# Fitting a minibinder to a nuclear transport factor 2 family protein

An exposed strand edge needs partners for its backbone hydrogen bonds, while aromatic rings need nonpolar cover. This site, on a nuclear transport factor 2 family protein from Micrococcales, presented both problems to a 77-residue minibinder. All structures and binding effects here are a model's presumably reasonable guesses, not measurements.

Target: MVEGPVNPLRAYLESWHRQDIDGACEVLDDGCVVVDSHGTVLRGPAAVAEWMSAWVSAGGVVHDLAVTEETEGDGVVTAQWVLQVTWQGVEATVEGRSVAHVREDRITYLRDYATTGPLGDWDGTWQR

Starting binder: PSLPVATIAPFILLIKLILRALRKVLDDGDDDEDSEVKEPHVTIKFRGMSREEKEELLRRFERWERAYEEWERRRRQ

Structure prediction before any mutation:
């Protein structure tokens, strides 16, 4: 199957899957801001490259990073994903979503969201 | 030796997820070397990891989390 050009967010995520630091930096604007789901802010491609390097140096492996839904329009690209990794001898599978602002085929802002606690049914009240 | 806070800050989410899973598994008292905490959007697995190894990992991750929290506290001042 032949696919057309991928958007910068898809390319960024695939660079993480392949541990391709140069590929990730190629789609990041020099002034980009990347915010992880806990609120850590990485400013500029060099910071992201250091993050990717630290992941590999600490023994991180990305087994799979699957994009399950994707939207695009007006300079905003989003992706729902499932990430499967091993880090520090521990296997983890985490579902999340990324929202990227794209300008001239480069990411200027990227925010990741993930649920970090157990899901529970709402009992119909805000007072508990 | 511990890692600098700049090295651990981008991984704090994963550290917190793993800490939660470790506490749950260790509180259960199970010595099974293959253990798992499965939730709808997060699964954490400890394959071939003895109780002693889990306790060492818990101590390491707790040190990293405390270092991160102290760094955050000082930034807010």
């Amino acid at each position: 199957m032949v696919e057309g050009p991928v958007n910068p967010l898809r390319a960024y995520l695939e660079s993480w899957h392949r541990q391709d630091i140069d590929g990730a930096c190629e789609v990041l604007d020099d002034g980009c801001v990347v915010v992880d789901s806990h609120g850590t802010v990485l400013r500029g491609p060099a910071a992201v490259a250091e993050w990717m390097s630290a992941w590999v140096s600490a023994g991180g492996v990305v087994h799979d990073l699957a994009v399950t839904e994707e939207t695009e329009g007006d300079g905003v690209v989003t992706a729902q994903w499932v990430l499967q990794v091993t880090w520090q001898g521990v296997e983890a599978t985490v579902e999340g979503r990324s929202v990227a602002h794209v300008r001239e085929d480069r990411i200027t802002y990227l925010r990741d969201y993930a649920t970090t606690g157990p899901l529970g049914d709402w009992d119909g009240t805000w007072q508990r | 030796p511990s890692l600098p806070v700049a090295t651990i800050a981008p991984f704090i989410l994963l550290i917190k997820l793993i800490l939660r899973a470790l506490r749950k598994v260790l509180d259960d008292g199970d010595d099974d070397e293959d253990s798992e905490v499965k939730e709808p959007h997060v699964t954490i697995k400890f394959r071939g990891m003895s109780r002693e190894e889990k306790e060492e990992l818990l101590r390491r991750f707790e040190r990293w989390e405390r270092a991160y929290e102290e760094w955050e506290r000082r930034r807010r001042q």

The binder laid its first helix across target Trp51, Trp55 and Trp87, and paired its second strand with the target strand running from Glu91 to Glu95. Each candidate was built from the running best, initially this design, and compared with it. All substitutions are in the binder.

## Ile12Tyr/Glu39Ile

Ile12 lay against target His38, and Glu39 against target Pro118. Computed binding fell sharply. Tyr12 still met His38, but Ile39 found no steady partner and binder Lys16 left His38, so the pair may have loosened both patches.

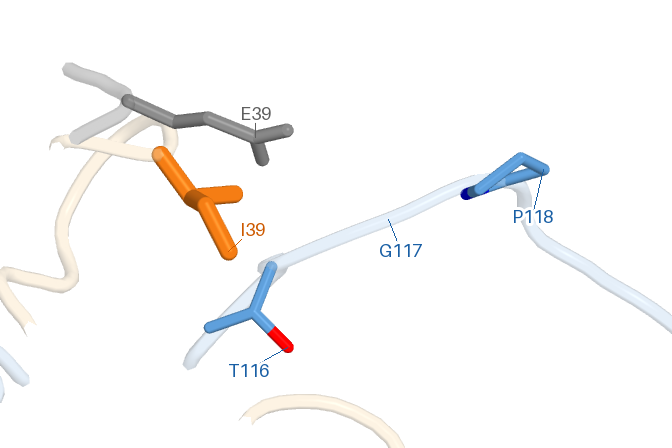
Glu39Ile near target Thr116, Gly117 and Pro118, with the old side chain gray, the new one orange and target residues blue. The close-ups each come from a single predicted structure, whose polar contacts are dashed; only those that persist from model to model count as bonds in the text.

## Pro40Phe/His41Ile

Pro40 touched target Leu119, while His41 hydrogen-bonded to target Glu95, including backbone to backbone, and contacted Thr115 and Leu119. The calculation strongly disfavored the candidate and could not place it reliably. Losing histidine's polar ring or proline's rigidity may have unsettled the strand pairing.

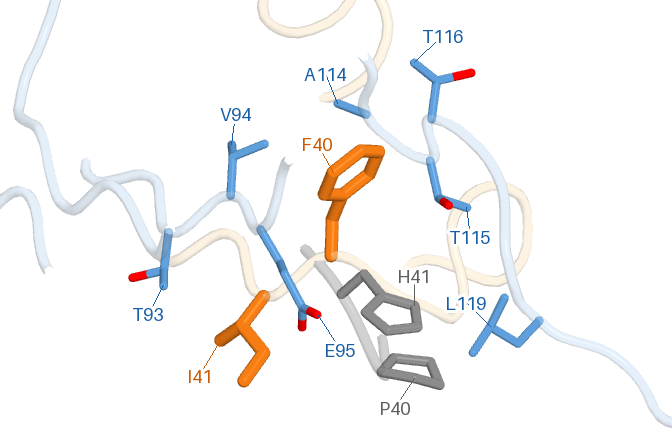
Pro40Phe/His41Ile, overlaid on the earlier design's pose, near target Glu95, Thr115 and Leu119.

## Thr7Ser/Ile44Met/Leu57Tyr

Thr7 grazed target Ala54, Ile44 rested on target Ala92, and Leu57 brushed target Gln88 and Val90. Predicted binding was much weaker. Ser7 lost touch, Met44 kept Ala92, and Tyr57 met Val90 and bonded to Gln88's backbone. Hydrogen bonds from binder Ala9 to Thr40 and binder Arg60 to Gln88 disappeared, perhaps offsetting those gains.

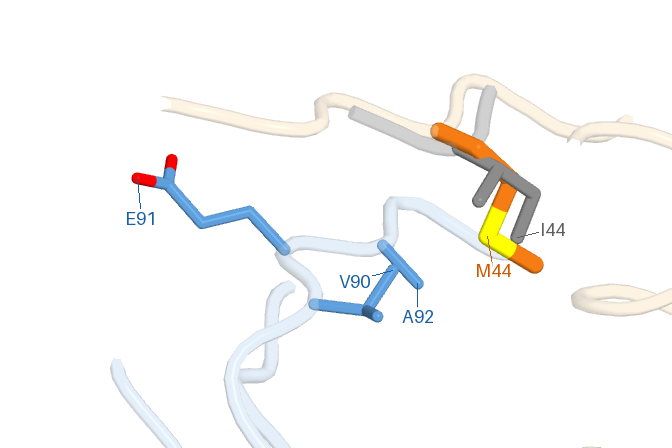
Ile44Met beside target Val90, Glu91 and Ala92.

## Lys45Tyr/Arg47Tyr/Leu57Ser

Lys45 paired its backbone with target Glu91, Arg47 formed a salt bridge to it, and Leu57 lay near target Gln88 and Val90. This candidate scored far below the running best, with an uncertain binding position. Removing two positive charges beside a glutamate plausibly contributed.

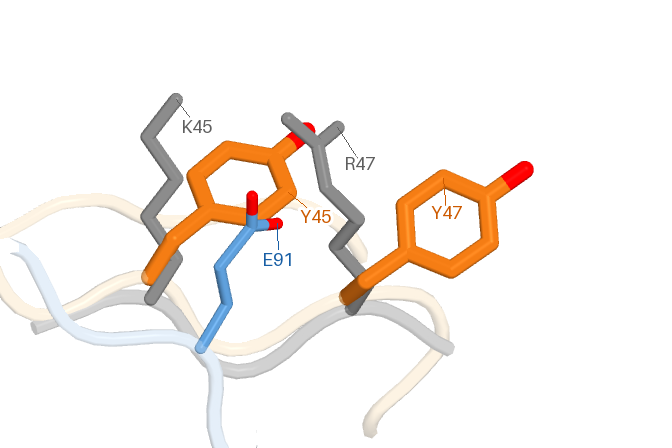
Lys45Tyr/Arg47Tyr beside target Glu91.

## Arg20Ile/Leu57His

Arg20 leaned on target Pro118, while Leu57 skimmed target Gln88 and Val90. Computed binding went down. Ile20 retained Pro118 and His57 bonded to Gln88's backbone, so the contacts left the decline unexplained.

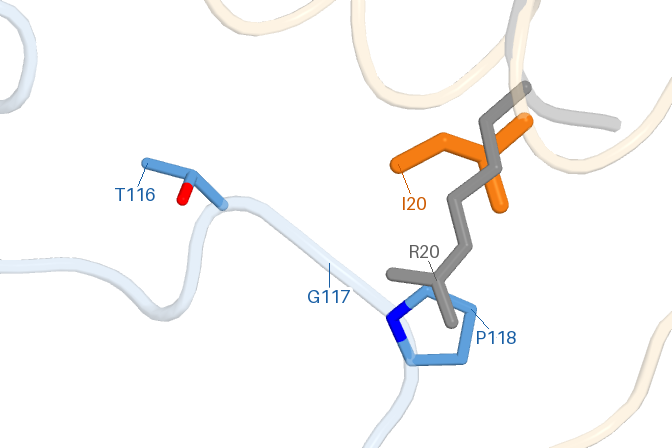
Arg20Ile near target Thr116, Gly117 and Pro118.

## Lys45Tyr/Arg47Lys

Both original residues engaged target Glu91, Lys45 by its backbone and Arg47 by its charge. The candidate was predicted to bind more weakly. Tyr45 preserved the pairing and Lys47 the salt bridge, though contacts along the first helix shifted. The drop was smaller than with Lys45Tyr/Arg47Tyr/Leu57Ser, which may reflect the retained charge or the retained Leu57.

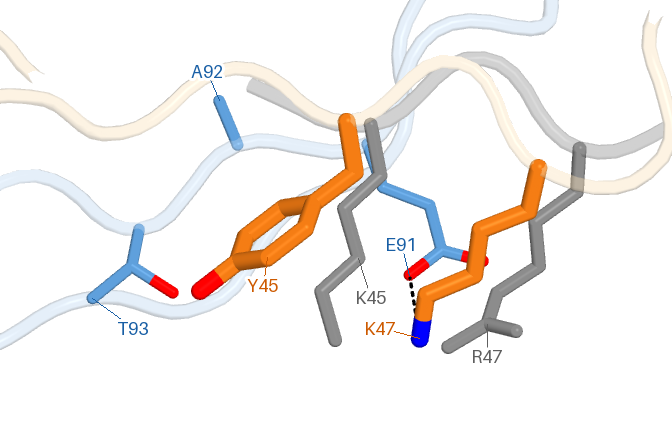
Lys45Tyr/Arg47Lys along target Glu91, Ala92 and Thr93.

## Leu17Tyr/Phe61Glu

Leu17 contacted target Thr116, and Phe61 covered target Trp87 and Gln88. Predicted binding was essentially unchanged, and the starting design was retained. Tyr17 added target Val94 and a hydrogen bond to Thr115's backbone, while Glu61 held only Trp87 and binder Trp64 lost its contacts. Gains and losses may have cancelled.

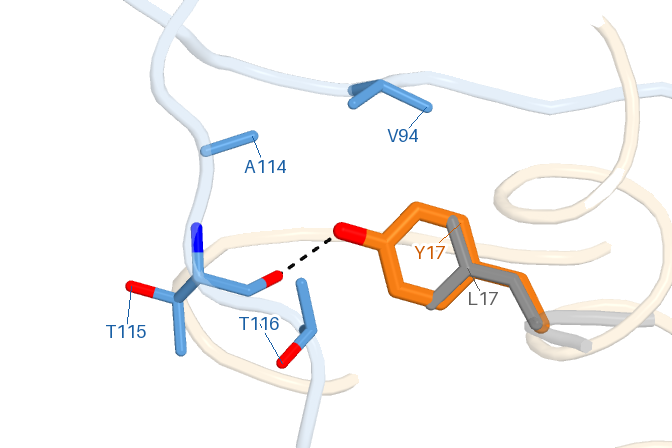
Leu17Tyr near target Val94, Ala114, Thr115 and Thr116.

## Ala9Val/Glu39Ile/Thr43Val

Ala9 made a backbone hydrogen bond to target Thr40, Glu39 touched target Pro118, and Thr43 paired with target Thr93. The set was heavily disfavored by the calculation. Val43 stayed paired, but Val9 only grazed Thr40 and Ile39 again lacked a partner. Two large declines cast suspicion on Glu39Ile, although it was never tested alone.

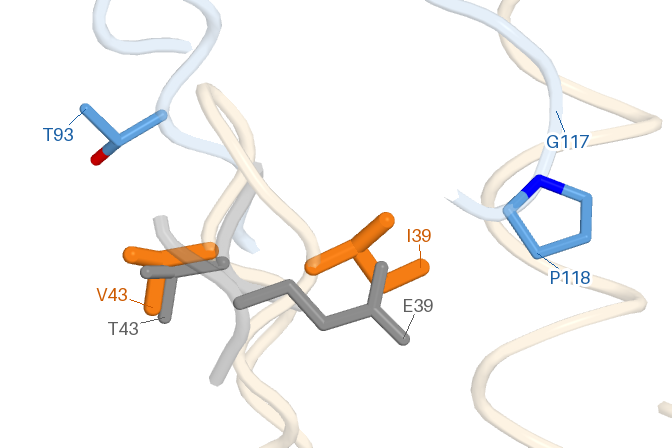
Glu39Ile and Thr43Val near target Thr93, Gly117 and Pro118.

## Pro1Asn/Pro10Tyr

Pro1 had no lasting target contact, and Pro10 sat against target Trp51. Computed binding rose greatly, making this the running best. Asn1 remained free, whereas Tyr10 spread over target Leu42, Trp51 and Ala54. Binder Leu3 also reached Trp87, and binder Tyr68 bonded to His38. Position 10 was the likelier source of the gain, through wider nonpolar cover or the removal of proline from a helix.

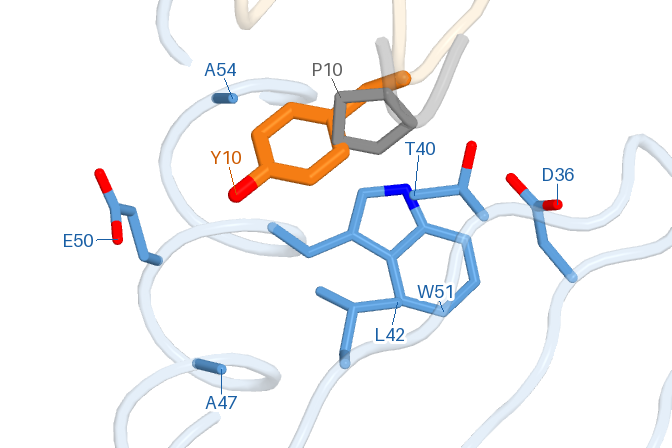
Pro10Tyr among target Leu42, Glu50, Trp51 and Ala54.

## Phe11Leu/Phe61Tyr

Phe11 nestled among target Trp51, Ala54, Trp55 and Trp87, and Phe61 met target Trp87 and Gln88. The candidate scored below the new running best. Leu11 kept only Trp55 and Trp87, and Tyr61 only Trp87. Reduced packing may have mattered, though Glu61 had also lost Gln88 without a net cost.

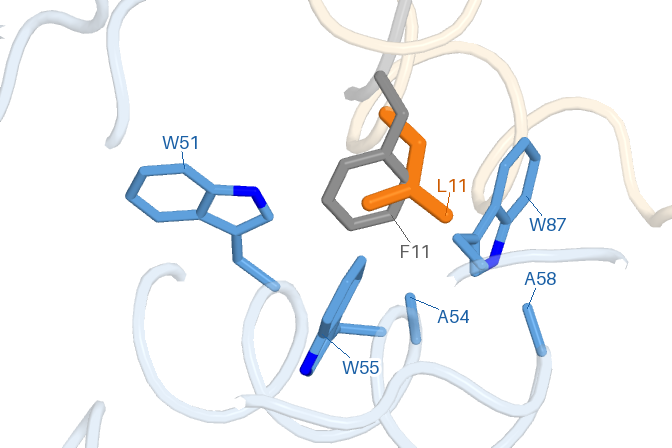
Phe11Leu among target Trp51, Ala54, Trp55 and Trp87.

## Tyr10Lys/Ile12Arg

Tyr10 covered target Leu42, Trp51 and Ala54, and Ile12 adjoined target His38. Computed binding held about level, so the running best stood. Lys10 lay against Trp51 and made a backbone hydrogen bond with it, while Arg12 only brushed His38. An aromatic residue at position 10 therefore seemed dispensable here, perhaps because lysine's long carbon chain could also cover tryptophan.

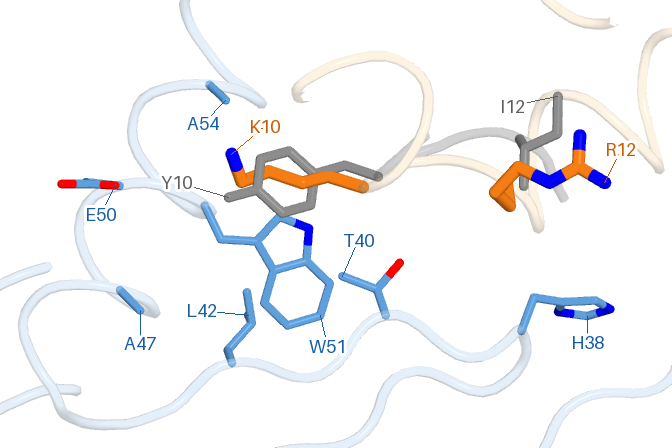
Tyr10Lys/Ile12Arg near target His38, Leu42, Glu50 and Trp51.

## Tyr10Glu/Phe11Asn

Together, Tyr10 and Phe11 spanned target Leu42, Ala54 and the three tryptophans. Predicted binding was weaker. Glu10 retained just Trp51, and Asn11 just Trp87. Short polar groups probably covered this surface poorly, and nearby target Glu50 may have repelled the new carboxylate.

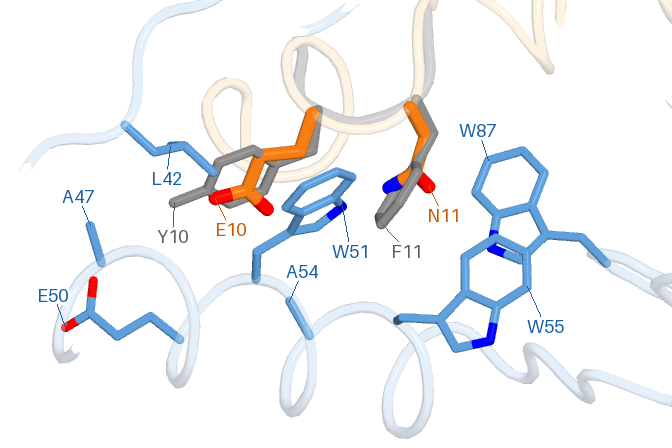
Tyr10Glu/Phe11Asn near target Glu50, Trp51, Trp55 and Trp87.

## Leu13Ile/Pro40Val/Lys45Ala

Leu13 touched target Thr116, Pro40 now had no steady partner, and Lys45 paired with target Glu91. The calculation disfavored this combination. Ile13 added His38, Val40 stayed free and Ala45 remained paired, so these contacts offered no clear cause.

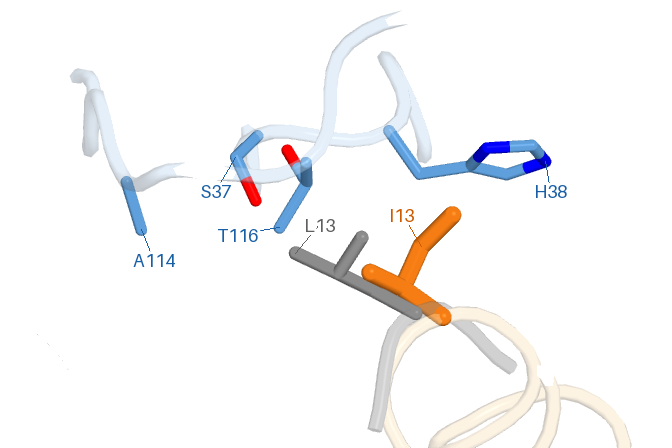
Leu13Ile near target Ser37, His38, Ala114 and Thr116.

## Leu3Ala/Tyr10Met

Leu3 rested on target Trp87, and Tyr10 on target Leu42, Trp51 and Ala54. Computed binding dropped. Ala3 lost the target and Met10 held only Trp51. Lys10 had accompanied similar losses without penalty, so lost cover was at most a partial explanation.

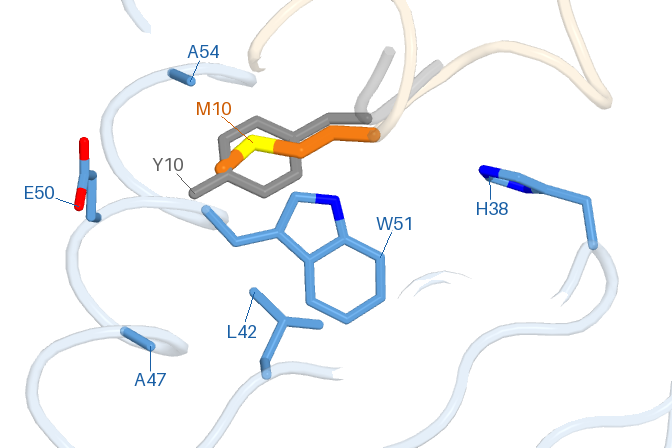
Tyr10Met near target Leu42, Glu50, Trp51 and Ala54.

## Leu3Tyr/Tyr10Ile/Ile15Trp

Leu3 and Ile15 both contacted target Trp87, while Tyr10 occupied the patch around target Trp51. This candidate was predicted to bind far more weakly. Tyr3 made no lasting contact, Ile10 kept only Trp51, with a backbone hydrogen bond, and Trp15 still met Trp87. Crowding by the larger ring was possible, but the contacts did not establish it.

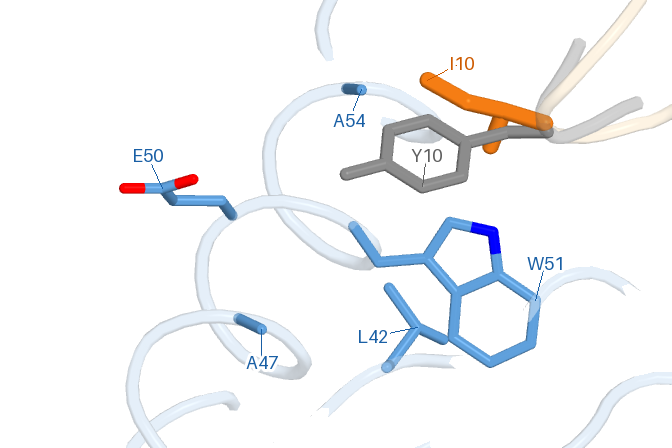
Tyr10Ile beside target Leu42, Trp51 and Ala54.

## Phe11Met/Ile44Val

Phe11 touched target Ala54 and the three tryptophans, and Ile44 lay on target Ala92. The candidate scored about even with the running best and was not kept. Val44 only skimmed the target strand, and Met11 held Trp55 and Trp87, just as Leu11 had. Binder Tyr10 gained hydrogen bonds to Glu50 and Trp51, which may have compensated.

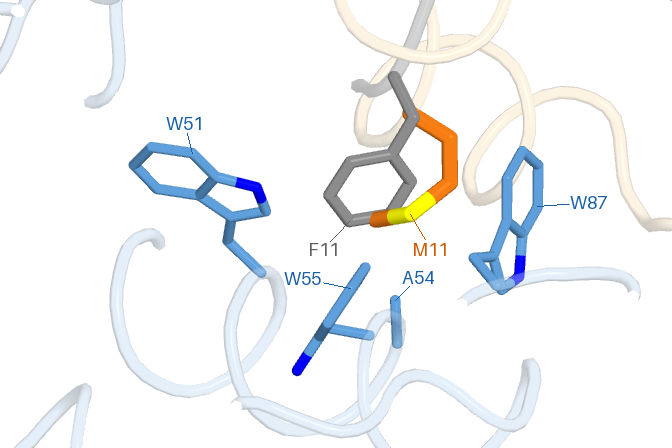
Phe11Met among target Trp51, Ala54, Trp55 and Trp87.

## Ser2Asn/Ala6Glu/Leu13Phe

Neither Ser2 nor Ala6 engaged the target steadily, while Leu13 met target Thr116. Predicted binding was stronger, and this became the running best. Asn2 and Glu6 remained free, but Phe13 reached target Ser37, Val94, Ala114 and Thr116, and binder Tyr10 bonded to Glu50. The broad ring probably filled space that leucine and isoleucine had left open, although its effect was not isolated.

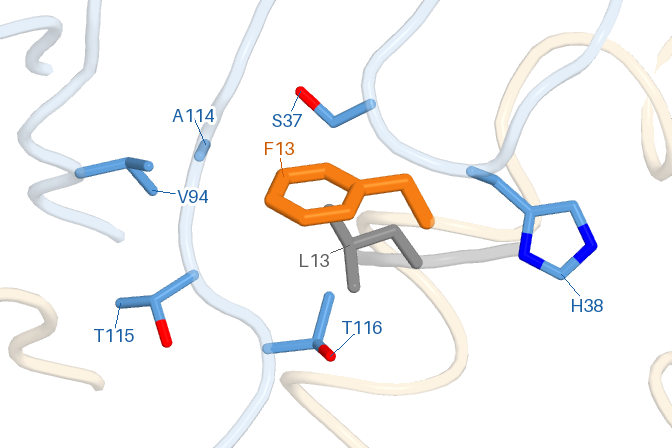
Leu13Phe among target Ser37, Val94, Ala114 and Thr116.

## Pro40Leu/Phe46Asp

Pro40 now grazed target Glu95, and Phe46 covered target Val90. Computed binding went down steeply. Neither new residue held a steady contact, and binder Ile44 shifted from Ala92 to Val90. Aspartate likely suited this nonpolar spot poorly, though losing proline may also have mattered.

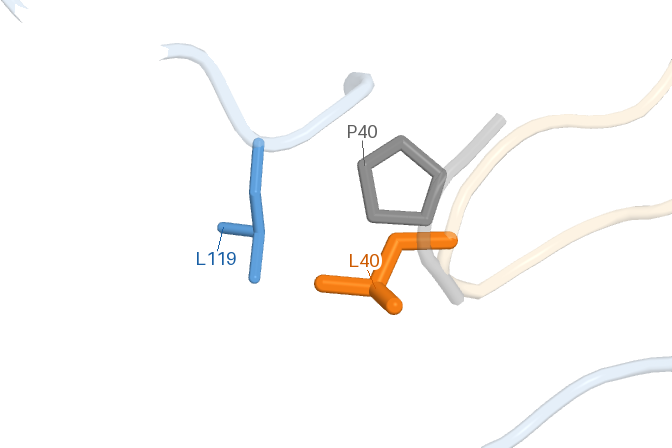
Pro40Leu near target Leu119.

## What the predictions favor at this site

The best design overall carried Pro1Asn/Pro10Tyr and Ser2Asn/Ala6Glu/Leu13Phe. It was predicted to bind much more tightly than the start, with a confidently modelled interface.

Final binder: NNLPVETIAYFIFLIKLILRALRKVLDDGDDDEDSEVKEPHVTIKFRGMSREEKEELLRRFERWERAYEEWERRRRQ

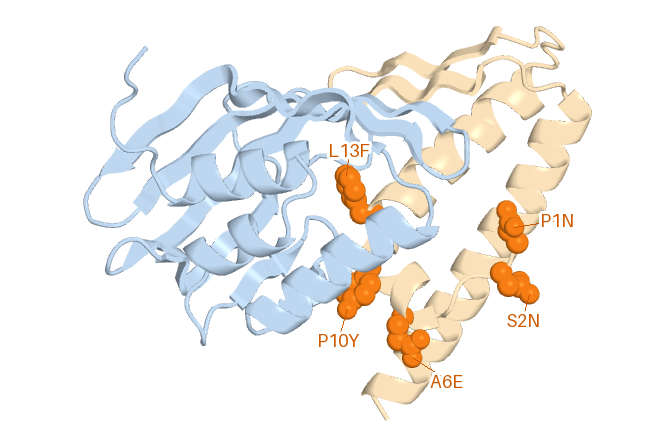
The final complex, with the target pale blue, the binder pale orange and side chains that differ from the start as orange spheres.

The predictions favored broad nonpolar cover from the binder's first helix: Tyr10 over target Leu42 and Trp51, with a hydrogen bond to Glu50; Phe11 among the tryptophans; and Phe13 against Val94 and Ala114. Lysine at 10 and methionine at 11 were tolerated in the combinations tried. Binder Leu3, Leu14, Ile15, Phe61 and Trp64 completed the cover around target Trp87.

Along the target's strand edge, they favored preserving backbone pairing through binder positions 41, 43 and 45, with polar His41 at target Glu95, nonpolar Phe46 at Val90 and positive Arg47 at Glu91.

The changes to avoid, all judged from combined substitutions, were short polar residues at binder positions 10 and 11, aspartate at 46, loss of the charge at 47, isoleucine at 39, and replacement of Pro40 or Leu57. An added hydrogen bond or contact was no guarantee of stronger predicted binding.